Interviewer: What surface of the target does this nanobody cover?

Designer: A mostly helical, largely hydrophobic patch with charged residues alongside, on a Transposase Tn5 dimerisation domain-containing protein from the Terrabacteria group. All structures and binding outcomes here are computed estimates, and none has been measured.

Interviewer: The target sequence is: MRPEQPCSIALETDEWQALAAVHLQTTHLPRTPPSLRDAMRWIGQLGGFLARTGDGDPGVKVLWQGFQRLHNLTIMWRLARGT

The starting nanobody is: QVQLQESGGGLVQAGGSLRLSCAASERLDLRYIVGWFRQGPGKEREFAAAISWILDTTYYADSVKGRFTISRDNDKNTVYLQMNSLKPDDTAVYYCAALRLPYGYDYSDPSSYAYWGQGTQVTVSS

Folding the sequences together gives this model.
């Protein structure tokens, strides 16, 4: 696992932007992508992962559900930005 | 399109070892899960092992746990299956397969995998 690397090694730019916008509740996004660890946990939260203190990383099925939801969020993100 | 090519199969005596390789035609990003399946004579394909890079986790069928090790080369598009303490019951065609989240998720189910290699024969003699 490469938890410290930027999530862009696994996510397209519009994908991590949509993810960050929803998680941070803002369209004023950071200039750099969040870490892969953070992105995985945020995607897991979309898929039902609770992300409590001391929890490990989300499992495959939870990530699958989260990626499904992220796909839809990314579509809306693209439409909102006119891209 | 990802293309997968297995190698390293062959004939080995019981108790011996083999290392199978699965080369992908292009870099697999971290959303891929790569699995090994096997099909013995007159049997259905069954799960042997899988690796998820994004989860940093490996999975094994009970029948191979402790004897087989799946790994991935950091610098190459290659996944390995190290098979130790081989038994005649391990005789099968071994297939490499890949799925990419979220288009599939069940690493133990062949139907979750979109890409398959041609297979490599492993024969374990007693």
């Amino acid at each position: 696992m490469r938890p410290e690397q930027p999530c862009s090694i696994a996510l397209e730019t519009d994908e991590w932007q949509a993810l960050a916008a929803v998680h941070l509740q803002t369209t004023h996004l950071p200039r750099t992508p969040p870490s892969l660890r953070d992105a995985m946990r945020w995607i897991g939260q979309l898929g039902g992962f609770l992300a409590r203190t001391g929890d490990g990383d989300p499992g495959v099925k939870v990530l699958w559900q989260g990626f499904q939801r992220l796909h839809n969020l990314t579509i809306m993100w693209r439409l909102a930005r006119g891209t | 399109q990802v293309q997968l090519q297995e190698s390293g199969g062959g004939l080995v005596q019981a108790g011996g070892s083999l290392r199978l390789s699965c080369a992908a035609s292009e870099r697999l990003d971290l959303r891929y899960i790569v699995g090994w399946f096997r099909q013995g004579p007159g049997k259905e394909r069954e799960f042997a092992a899988a690796i998820s890079w994004i989860l940093d986790t490996t999975y094994y069928a009970d029948s191979v746990k402790g004897r087989f090790t799946i790994s991935r080369d950091n610098d190459k598009n290659t996944v390995y299956l190290q098979m130790n303490s081989l038994k005649p019951d391990d005789t099968a065609v071994y297939y490499c397969a890949a799925l990419r989240l979220p288009y599939g998720y069940d690493y133990s189910d062949p139907s979750s995998y979109a890409y398959w290699g041609q297979g490599t024969q492993v024969t374990v003699s007693s």

What does the binder swap Tyr105Gly do?

Designer: Tyr105, in the CDR3 loop, lies against target Lys61 and Trp64. Predicted affinity increases, so this candidate becomes the working design. Glycine only grazes Trp64, but binder Ile33 and Leu99 now reach it. Removing the ring may let them settle closer.

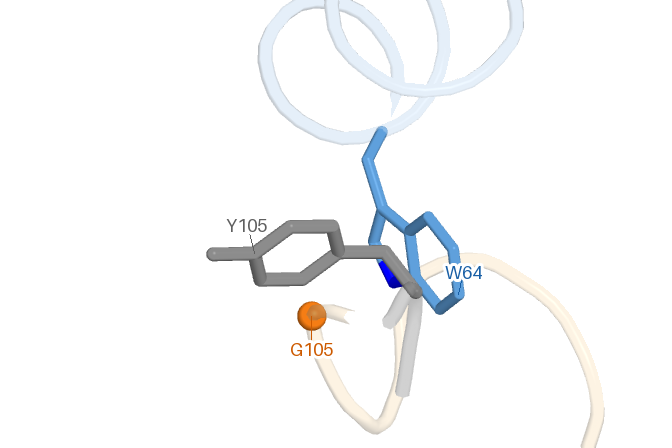
Tyr105Gly beside target Trp64, with the old binder overlaid on the new pose, the old side chain gray, the new residue orange and the target blue. In every panel, a dashed line is a polar contact in that particular model; the text goes by what most predictions agree on, which may be fewer bonds.

Interviewer: What about Leu55Arg+Asp56Ile+Tyr103Phe?

Designer: In CDR2, Leu55 touches target Val60 and Leu63, and Asp56 touches target Met1. In CDR3, Tyr103's backbone hydrogen-bonds to target Trp64. The predicted effect is strongly negative, so the working design stands. No reliable pose emerges. Arginine's charge may suit that greasy spot poorly, but no swap is isolated.

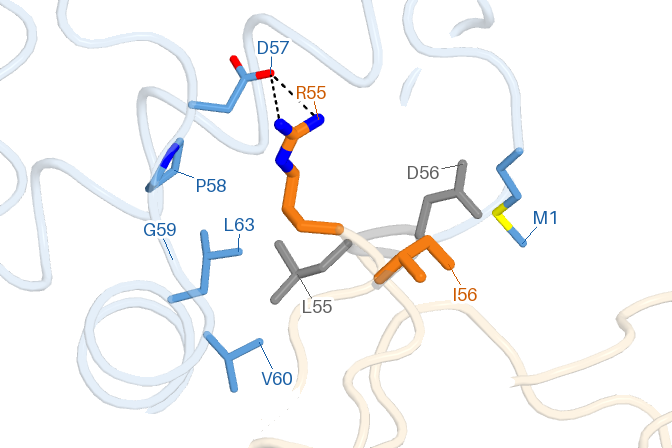
Leu55Arg and Asp56Ile near target Met1, Val60 and Leu63.

Interviewer: And Leu30Phe?

Designer: Leu30, in CDR1, rests on target Ile9 and Ala10. This candidate is expected to be a weaker binder and is dropped. Phenylalanine touches the same residues, so the contacts don't explain the loss.

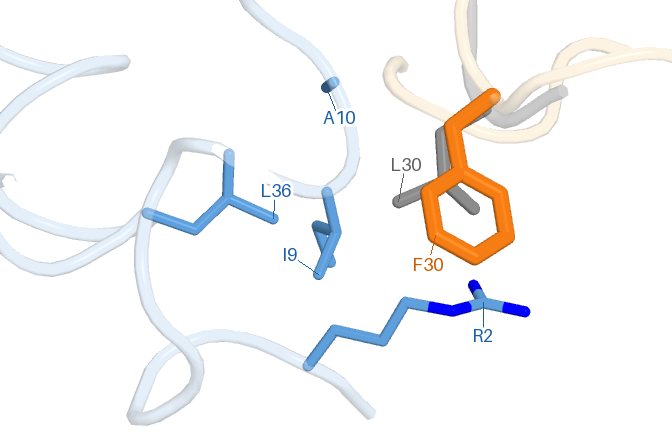
Leu30Phe near target Ile9, Ala10 and Leu36.

Interviewer: How does Leu30Ile compare?

Designer: It replaces the same leucine on target Ile9 and Ala10. The predicted effect is positive, and the swap is kept. Those contacts persist, while binder Arg31 gains a hydrogen bond to Ala10's backbone. Isoleucine's different branching may help position its neighbor.

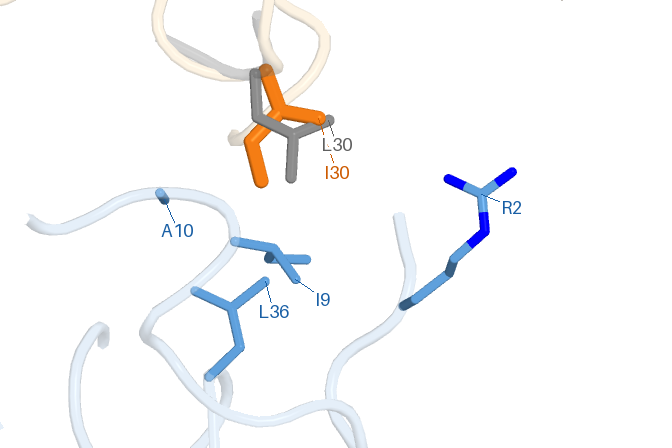
Leu30Ile near target Ile9, Ala10 and Leu36.

Interviewer: What happens with Ile54Val+Leu101Ser+Pro102His?

Designer: Ile54, in CDR2, meets target Met40 and Phe67. In CDR3, Leu101 covers target Trp64 and Phe67, while Pro102 touches target Phe67 and Gln68 and hydrogen-bonds through its backbone to Trp64. Predicted affinity decreases sharply, and the candidate is discarded. It has no convincing placement, perhaps because so much hydrophobic packing is disturbed at once.

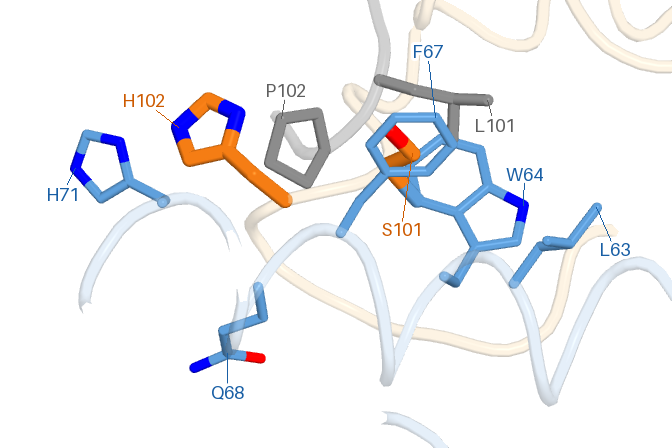
Leu101Ser and Pro102His near target Trp64, Phe67 and Gln68.

Interviewer: What about Trp53Leu?

Designer: Trp53, in CDR2, only brushes target Met1. The candidate is expected to be a stronger binder and becomes the working design. Leucine makes no lasting contact, but binder Leu55 reaches target Gly59, and binder Asp56 hydrogen-bonds to Met1's backbone. Shedding bulk may help the loop seat itself.

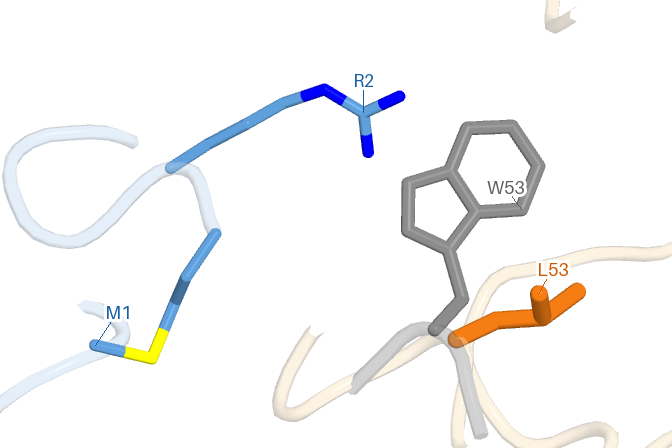
Trp53Leu near target Met1 and Arg2.

Interviewer: And Asp106Phe?

Designer: Asp106, in CDR3, has just a glancing contact with target Trp64. Predicted affinity decreases steeply, so aspartate stays. Phenylalanine lies against target Lys61, a contact that doesn't explain the drop.

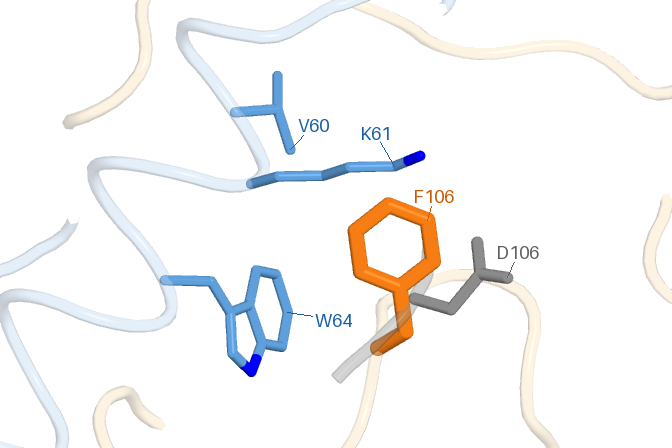
Asp106Phe near target Val60, Lys61 and Trp64.

Interviewer: What does Tyr107Val do?

Designer: Tyr107, also in CDR3, spans target Val60 and Trp64. The predicted effect is strongly negative, and tyrosine is retained. Valine keeps only Val60, and binder Asp56 loses its hydrogen bond to target Met1. The smaller side chain probably cannot bridge both residues.

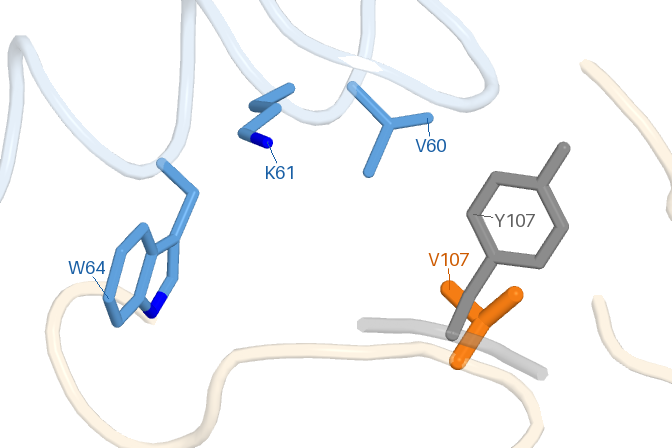
Tyr107Val near target Val60, Lys61 and Trp64.

Interviewer: How about Tyr103Arg?

Designer: Tyr103 bonds to target Trp64 through its backbone. Predicted affinity is about the same, and the swap isn't adopted. Arginine makes the same bond, which plausibly depends little on the side chain.

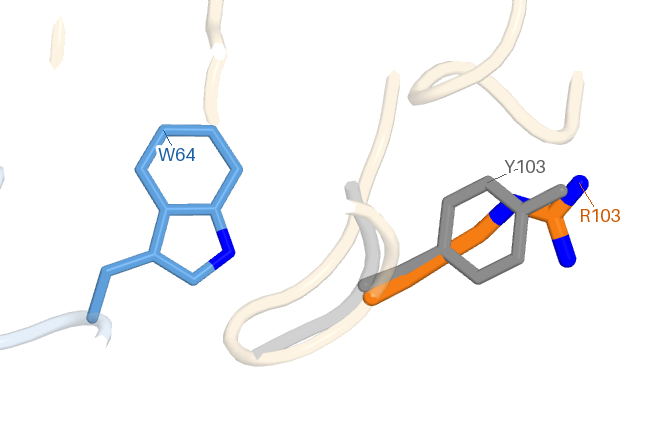
Tyr103Arg beside target Trp64.

Interviewer: And Ile33Ala?

Designer: Ile33, in CDR1, leans on target Trp64. Predicted affinity decreases, so isoleucine remains. Alanine has no stable contact. Binder Leu101 gains target Leu63, but CDR2 loses contacts with target Met1, Gly59 and Val60, suggesting that bulk at position 33 also supports the neighboring loop.

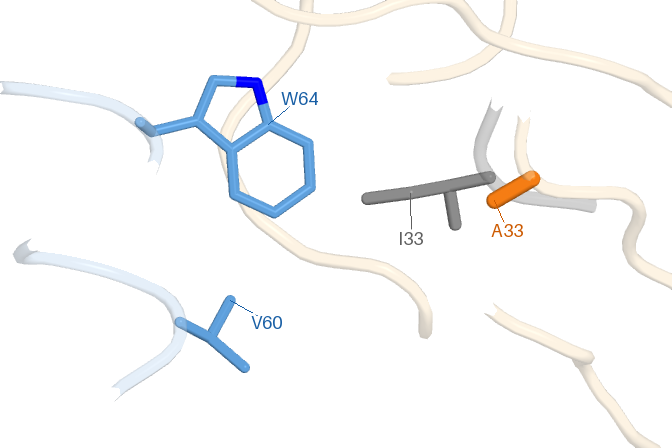
Ile33Ala near target Val60 and Trp64.

Interviewer: What comes of Ser52Trp?

Designer: Ser52, in CDR2, scarcely reaches target Val60. This candidate is expected to be a much weaker binder and is set aside. Its pose is uncertain, and there may be no room for tryptophan's large rings.

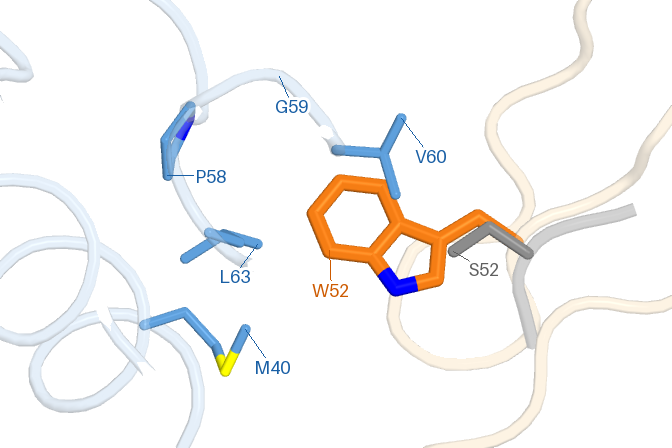
Ser52Trp near target Met40, Val60 and Leu63.

Interviewer: What about Asp106Ser?

Designer: This again replaces the aspartate skimming target Trp64. The predicted effect is strongly negative, leaving the working design unchanged. No dependable pose is found. Aspartate might help shape CDR3 in this background, but its contacts offer no explanation.

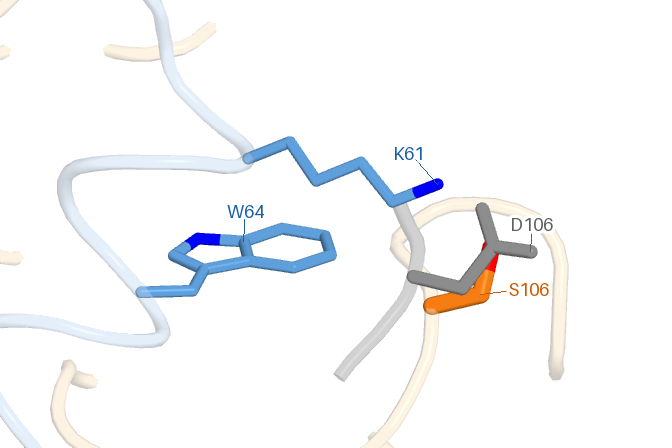
Asp106Ser near target Lys61 and Trp64.

Interviewer: And Arg31Lys+Ile33Val+Ile54Leu?

Designer: Arg31, in CDR1, forms a salt bridge with target Glu15, touches target Ala10 and Phe67, and hydrogen-bonds to Ala10's backbone. Ile33 meets target Trp64, and Ile54 meets target Met40 and Phe67. Predicted affinity decreases greatly, and none of the swaps is kept. The binder cannot be placed reliably. Lysine retains the charge but lacks arginine's broad hydrogen-bonding tip, which may matter, though the other swaps could contribute.

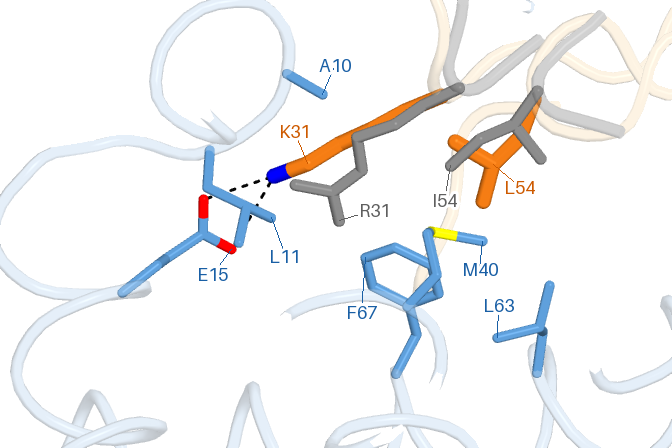
Arg31Lys and Ile54Leu near target Ala10, Glu15, Met40 and Phe67.

Interviewer: What happens with Ile33Phe+Tyr103Arg+Asp106Phe?

Designer: All three old residues meet target Trp64: Ile33 by packing, Tyr103 through its backbone, and Asp106 only faintly. Predicted affinity increases, and all three swaps enter the working design. Phe33 covers target Val60 and Trp64, Phe106 covers target Lys61 and Trp64, and Arg103's backbone bonds to target Trp64 and Gln68. Binder Gly105 gains a backbone bond to Trp64, while Pro102 loses its own and reaches target His71. Binder Leu55 leaves target Gly59.

The new rings may enclose Trp64 together. Alone, Asp106Phe is strongly unfavorable and Tyr103Arg neutral, so context seems to matter, but no candidate isolates Ile33Phe.

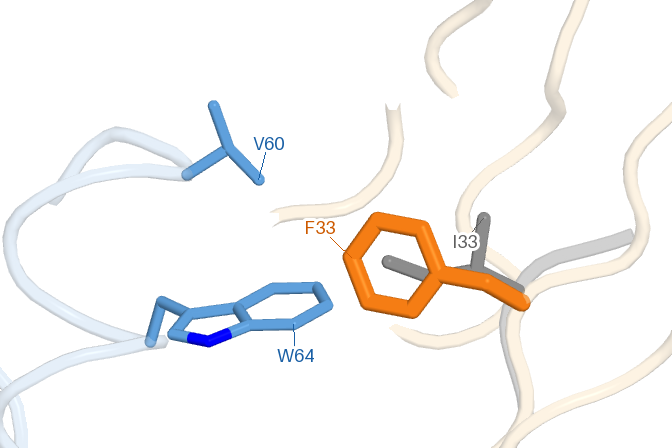
Ile33Phe near target Val60 and Trp64.

Interviewer: How does Phe106Tyr fare?

Designer: Phe106 sits against target Lys61 and Trp64. The predicted effect is roughly neutral, so phenylalanine stays. Tyrosine keeps both contacts, suggesting its hydroxyl adds little. Elsewhere, binder Arg72 comes near the like-charged target Arg2.

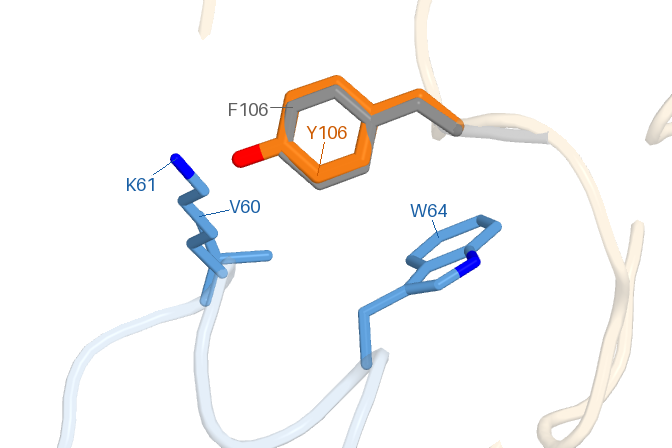
Phe106Tyr near target Val60, Lys61 and Trp64.

Interviewer: And Ile30Leu+Ile54Leu+Thr57Ser?

Designer: Ile30 now touches target Ala10 and Leu36, Ile54 touches target Met40 and Phe67, and Thr57, in CDR2, has no persistent contact. The candidate is expected to be a stronger binder and is carried forward. Leu30 rests on target Ile9 and Ala10, Leu54 adds Leu36 to its contacts, and Ser57 stays unengaged. Binder Arg31 stops packing against Ala10 but keeps its hydrogen bond. The leucines may share this patch more effectively, which would make the earlier preference for Ile30 dependent on its neighbors, though no single swap can take the credit.

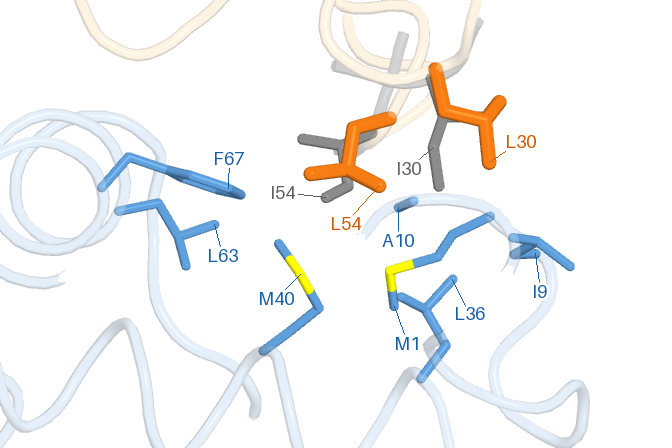
Ile30Leu and Ile54Leu near target Ile9, Ala10, Leu36, Met40 and Phe67.

Interviewer: Which design comes out best overall?

Designer: That candidate does, with predicted affinity far above the starting nanobody's and a confidently modelled interface.

Its sequence is: QVQLQESGGGLVQAGGSLRLSCAASERLDLRYFVGWFRQGPGKEREFAAAISLLLDSTYYADSVKGRFTISRDNDKNTVYLQMNSLKPDDTAVYYCAALRLPRGGFYSDPSSYAYWGQGTQVTVSS

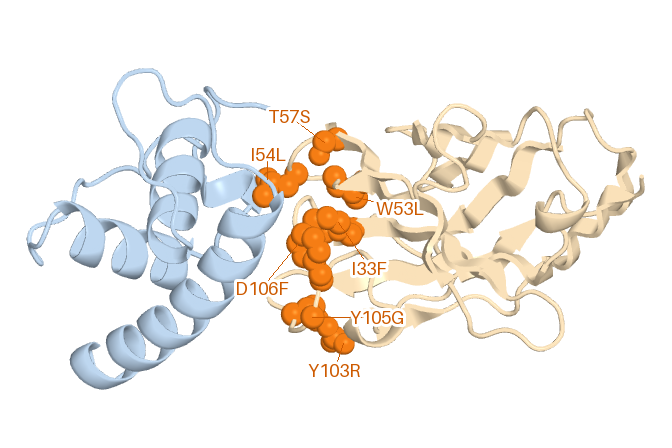
The final complex, with the target pale blue, the binder pale orange and side chains differing from the start as orange spheres.

Interviewer: So what does this target want from a binder?

Designer: The predictions favor hydrophobic cover over target Val60, Trp64 and Phe67. On the binder, that means aromatic rings together at 33 and 106, tyrosine at 107, and nonpolar Leu99, Leu101 and Pro102. Backbone hydrogen bonds come from Gly105 and from position 103, where the side chain seems less important. Leucines at 30, 54 and 55 cover the adjoining nonpolar surface, while Arg31 pairs with target Glu15 and Asp56 bonds to target Met1.

They disfavor large rings at binder positions 30, 52, 53 and 105, shrinking 33 or 107, and replacing Asp106 on its own. Combinations that put polar residues at 55, 101 or 102, or lysine at 31, also fare poorly, though the individual effects remain unresolved.